# Editing a minibinder against a HicB-like antitoxin

A lone histidine, set in a helix near two methionines, marked the binding site on a HicB-like antitoxin domain-containing protein from Rhodospirillales. Around it lay acidic side chains, short strands and glycine-rich loops.

Target sequence: MQKTFPVVIETDEAGGYSAFFPDLPGCAGAGDTVEECYSDATQALVMHLAGMLEDGDPIPDATRLADVVVDDDVQVADLLLVTATVPGRKTRINTTLDSALLAAIDGVTTNRSAFLEDAALAELKRRNSAP

Starting 94-residue minibinder: DRRRRRAERAIELYREALEMTGGDESRADELIDLLERIPEFSPAIERAFDRLVGELERERRPRRGEPGDEEIRRELRRRARRLIFFLAKIAASR

Nothing was measured in the laboratory: every structure and outcome was computed. Each step was compared with the parent, the best design up to that point.

## The ends of the binding helices

P43S + E55L + F86W was predicted to impair binding. In the parent's third helix, Pro43 rested against target Ala14, and Glu55 hydrogen-bonded to the backbone of target Gly26. Phe86, in the fourth helix, grazed target Ala28. The variant could not be placed reliably, so its contacts were unknown.

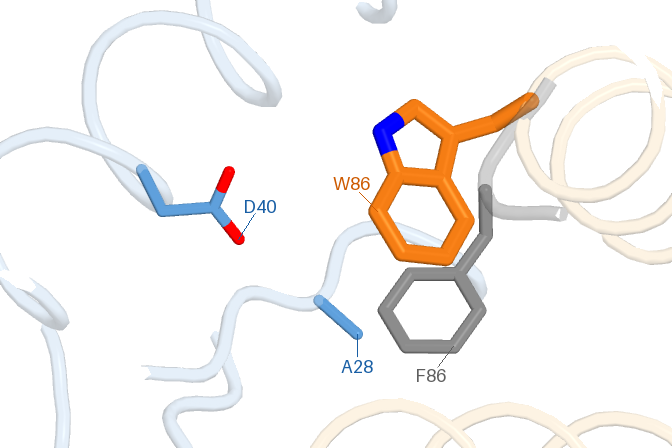
F86W overlaid on the parent's pose near Ala28 and Asp40, with the old side chain gray, the new one orange and target residues blue. Only one of the repeated predictions is pictured each time, with dashes for its possible hydrogen bonds; the discussion ignores those that don't recur across predictions.

Computed binding went down with P43N + E55T. The edits removed the proline ring and shortened the side chain that had reached the target backbone, but no trustworthy pose emerged to show which mattered.

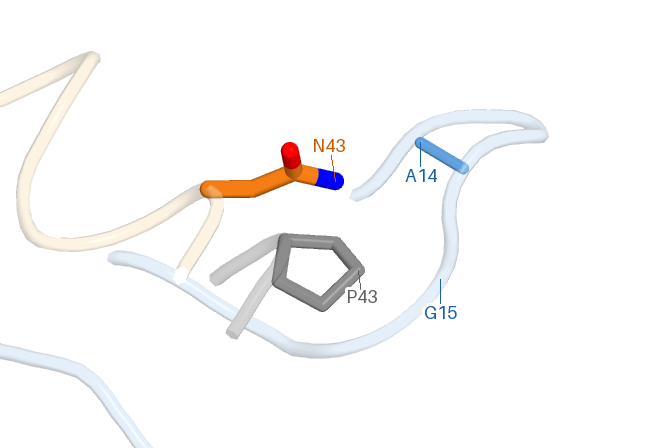
P43N overlaid on the parent's pose near target Ala14 and Gly15.

P43M + R78Y + K89H was expected to reduce affinity. The parent's Arg78 and Lys89, both in the fourth helix, formed salt bridges with target Asp57 and Asp40, respectively. Losing those charges may have contributed, although the variant's placement was uncertain.

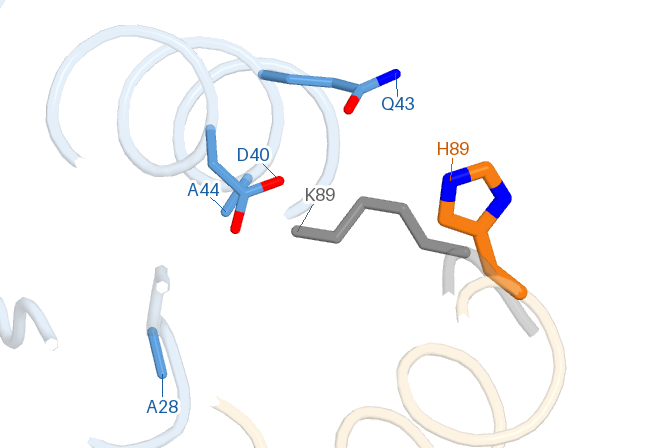
K89H overlaid on the parent's pose near target Ala28, Asp40, Gln43 and Ala44.

P43D + K89Q was predicted to be deleterious and also left the pose unresolved. Neutral glutamine could not replace the salt bridge to target Asp40, and aspartate brought negative charge toward an acidic target loop. The starting design remained the parent.

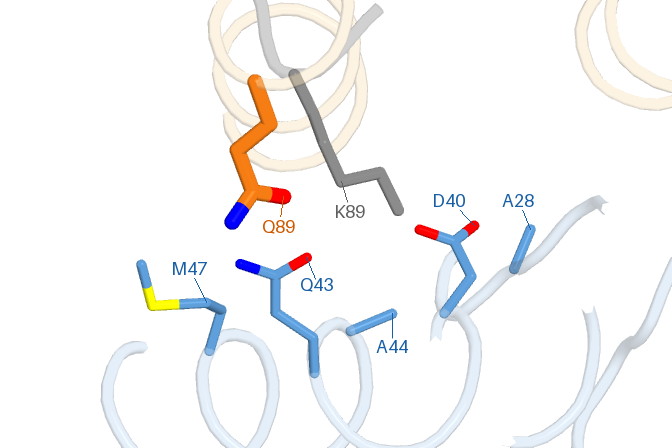
K89Q overlaid on the parent's pose near target Asp40, Gln43 and Met47.

## The histidine and the periphery

With R82D + K89R + A91L, computed binding rose sharply. Binder Asp82 kept a hydrogen bond to the side chain of target His48, though not the arginine's bond to its backbone. Binder Arg89 preserved the salt bridge to target Asp40, while its larger guanidinium-tipped side chain also hydrogen-bonded to the Ala28 backbone and lay against Gln43 and Ala44. Binder Leu91 made no lasting contact. No edit could be credited alone, and all three were carried forward.

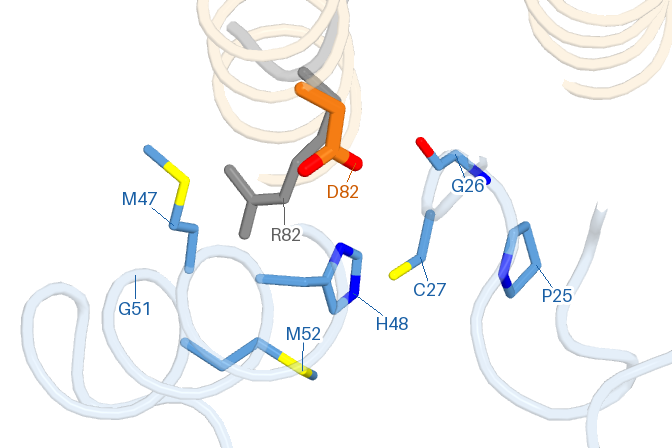
R82D beside target Gly26, Met47 and His48.

R60I, in the third helix, was predicted to improve binding and was kept. Neither side chain held any contact with the target, so the interface offered no explanation.

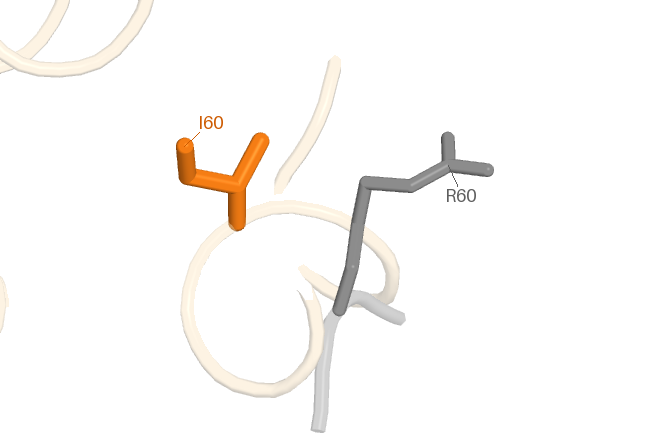
R60I, with no target residue close enough to draw.

## The proline-glycine loop and the neighboring strands

R79Q was expected to reduce affinity greatly. The parent's Arg79 lay against target Pro25 and hydrogen-bonded to its backbone, whereas glutamine only brushed the loop. Farther away, binder Arg47 lost its hold on target Thr11, Asp12 and Gly15 and paired with Glu10 instead. This single edit suggested that arginine's reach helped seat the whole binder.

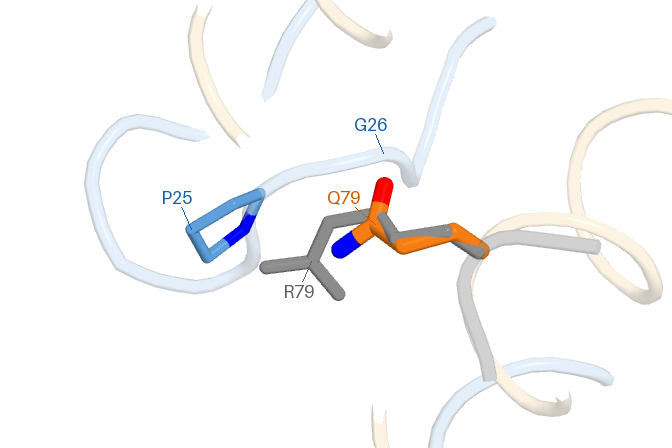
R79Q beside target Pro25 and Gly26.

R51Q + R74H was predicted to be deleterious. Binder Arg51 had paired with target Glu10 and leaned on Phe20, while binder Arg74 had paired with target Asp57. The shorter, largely uncharged replacements lost both salt bridges, a plausible cost on this acidic surface.

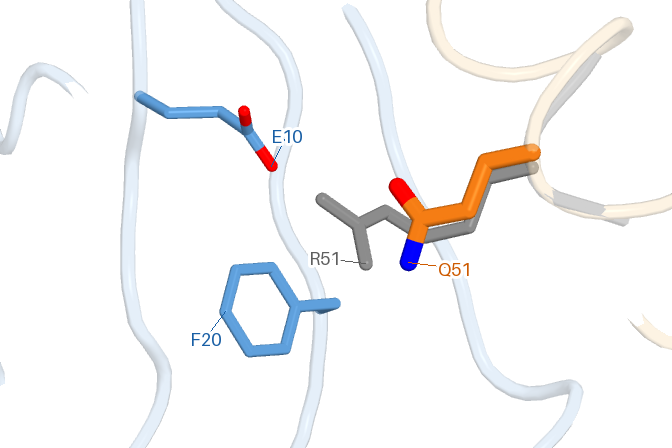
R51Q beside target Glu10 and Phe20.

Computed binding fell steeply with A48G + R79T + R89K. Binder Thr79 no longer reached target Pro25. Binder Lys89 still paired with target Asp40 but lost the Ala28 backbone bond and the Ala44 contact, and binder Gly48 merely skimmed target Ser18. Binder Glu55 also lost its bond to target Gly26. The earlier R79Q result made position 79 a likely contributor.

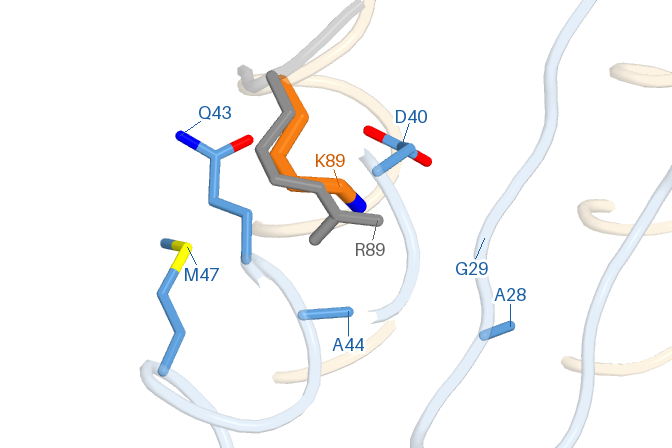
R89K beside target Ala28, Asp40, Gln43 and Ala44.

## The glycine-rich loop and the acidic rim

A44G + R78Q was expected to enhance affinity. The parent's Ala44 had pressed against target Gly16 and Tyr17. Glycine touched this region only lightly, while binder Pro43 gained contact with target Gly15, perhaps because the helix could settle closer. Binder Gln78 gave up the salt bridge to target Asp57 but stayed against His48 and hydrogen-bonded to the Met52 backbone. The pair entered the parent together.

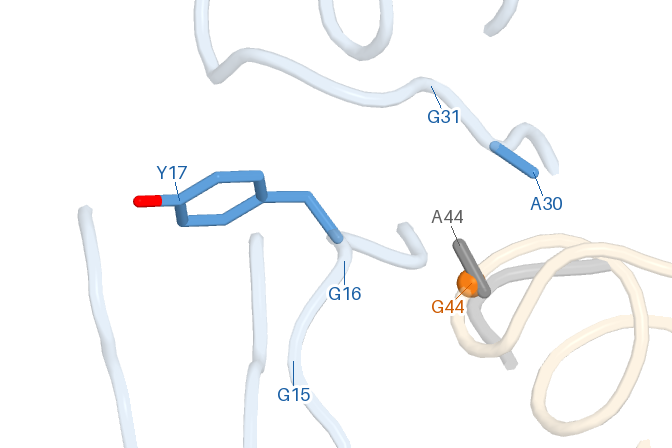
A44G beside target Gly15, Gly16, Tyr17 and Ala30.

Q78D + R79E was predicted to be strongly deleterious, and no dependable pose was found. It removed the binder's arginine at target Pro25 and probably placed negative charge unfavorably near target Asp55 and Asp57.

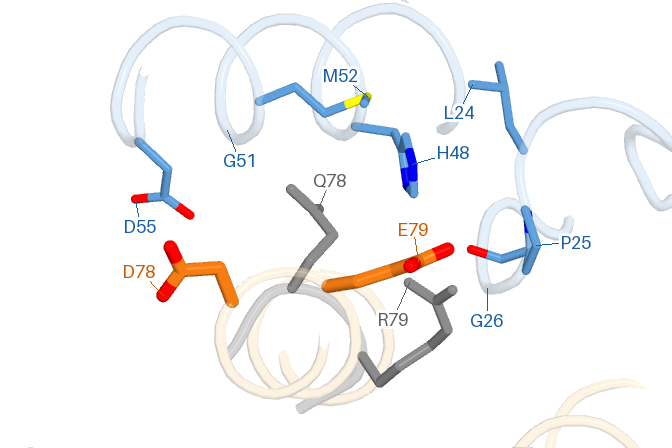
Q78D + R79E overlaid on the parent's pose near target Pro25, His48, Met52 and Asp55.

For E55D + R74K + R89Q, computed binding dropped markedly. Binder Asp55 hydrogen-bonded to the target Gly26 backbone, and binder Lys74 retained the salt bridge to target Asp57. Binder Gln89, however, traded the salt bridge with target Asp40 for a hydrogen bond and lost target Ala28, Ala44 and Met47. That was the most visible loss, though it was not isolated.

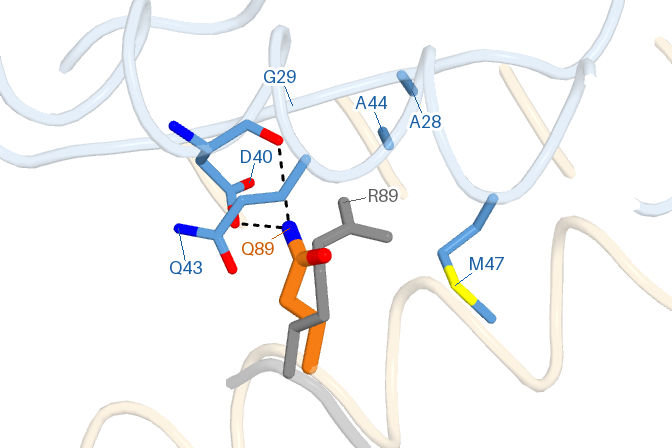
R89Q beside target Ala28, Asp40, Gln43 and Met47.

G44P + R51N was predicted to impair binding severely. Binder Pro44 restored contact with target Gly16 and Tyr17, but binder Pro43 and Arg47 both lost target Gly15, consistent with added bulk displacing the helix. Binder Asn51 also lost the salt bridge to target Glu10 and the contact with Phe20, so either edit could have been responsible.

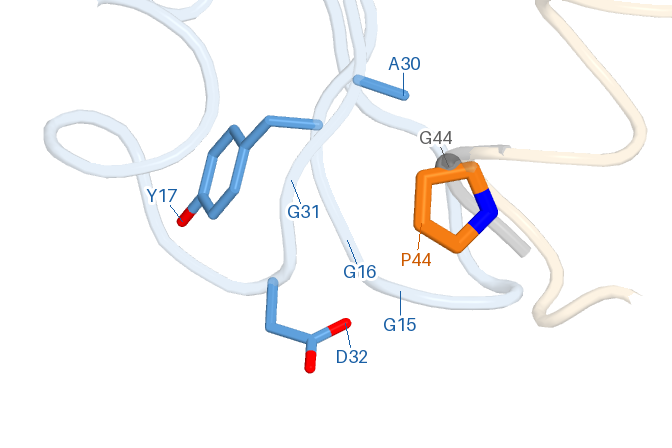
G44P beside target Gly15, Gly16, Tyr17 and Ala30.

## Along the third helix

I45E + E59L was predicted to be beneficial and was carried forward. Binder Glu45 sat against target Ala30, which isoleucine had only grazed. Position 59 stayed clear of the target, and binder Phe86 lost contact with target Gly29. These small shifts did not clearly explain the gain.

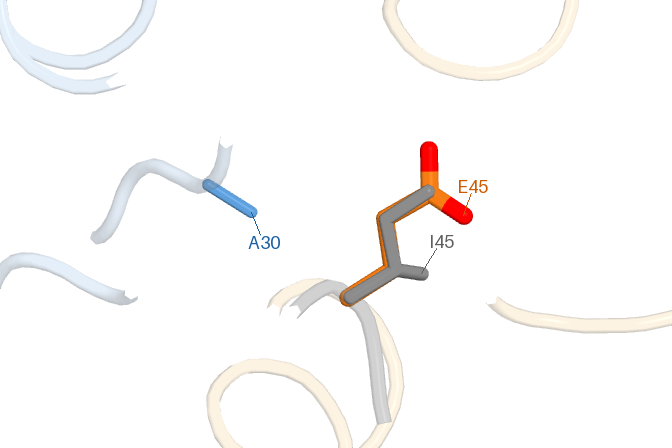
I45E beside target Ala30.

E36A + E40A + E57R was predicted to be neutral, and the parent was retained. These binder positions, in the second helix, a loop and the third helix, had no persistent target contact before or after.

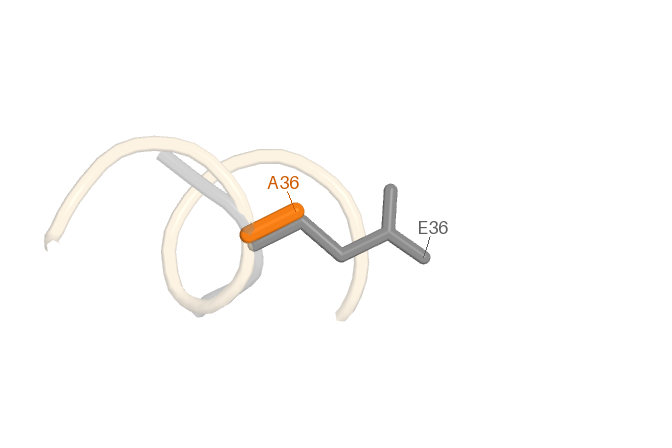
E36A, with no target residue close enough to draw.

P43S + R47K + D82Q was expected to reduce affinity substantially. Binder Lys47 kept the salt bridge to target Asp12 but lost the hydrogen bonds to Ser18 and the Gly15 and Gly16 backbones. Binder Ser43 gained a bond to target Gly15, and binder Gln82 still bonded to target His48. The likeliest cause was that lysine's single amino group could not replace arginine's broad array of donors.

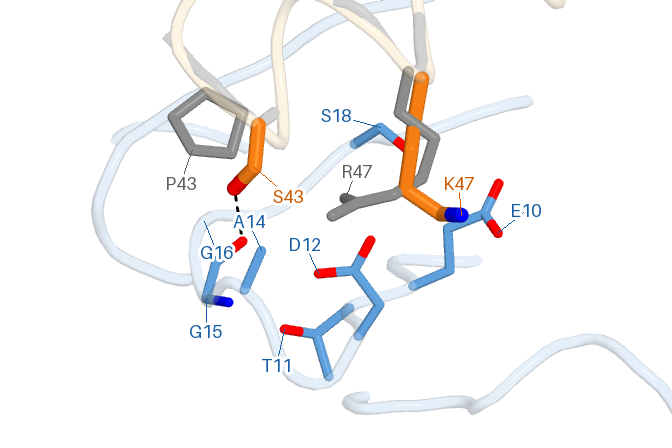
R47K and P43S beside target Glu10, Asp12, Ala14, Gly15, Gly16 and Ser18.

## What the target favored

The best design carried A44G + I45E + E59L + R60I + R78Q + R82D + K89R + A91L and was predicted to bind far better than the start, with a confidently modelled interface.

Final sequence: DRRRRRAERAIELYREALEMTGGDESRADELIDLLERIPEFSPGEERAFDRLVGELERLIRPRRGEPGDEEIRRELRQRARDLIFFLARILASR

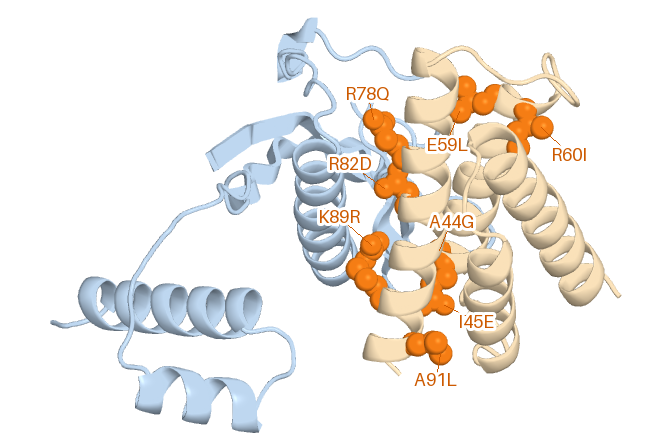
The final complex, with the target pale blue, the binder pale orange and side chains that differ from the start as orange spheres.

The predictions favored arginines that could reach the target's carboxylates and exposed backbone. Binder Arg79 at target Pro25 had the most direct support. Binder Arg47 at the target's Asp12 loop and Arg89 at target Asp40 and Ala28 did both jobs, which lysine did not reproduce. Binder Arg51, Arg74 and Arg81 paired with target Glu10, Asp57 and Asp55, respectively.

Elsewhere, the favored designs had smaller or polar residues: binder Gly44 beside the glycine-rich loop, Asp82 bonded to target His48, Glu55 at the target Gly26 backbone, and Gln78, which ended up hydrogen-bonded to target Asp57. Binder Leu52, Phe85 and Phe86 supplied nonpolar contact with target Ala28, Met47 and Ala30, respectively.

On the binder, the predictions argued against shortening the arginines at 47, 51, 79 and 89, placing proline at 44, making 78 and 79 acidic together, or replacing Pro43. Apart from the evidence for Arg79, these cautions rested on combined edits.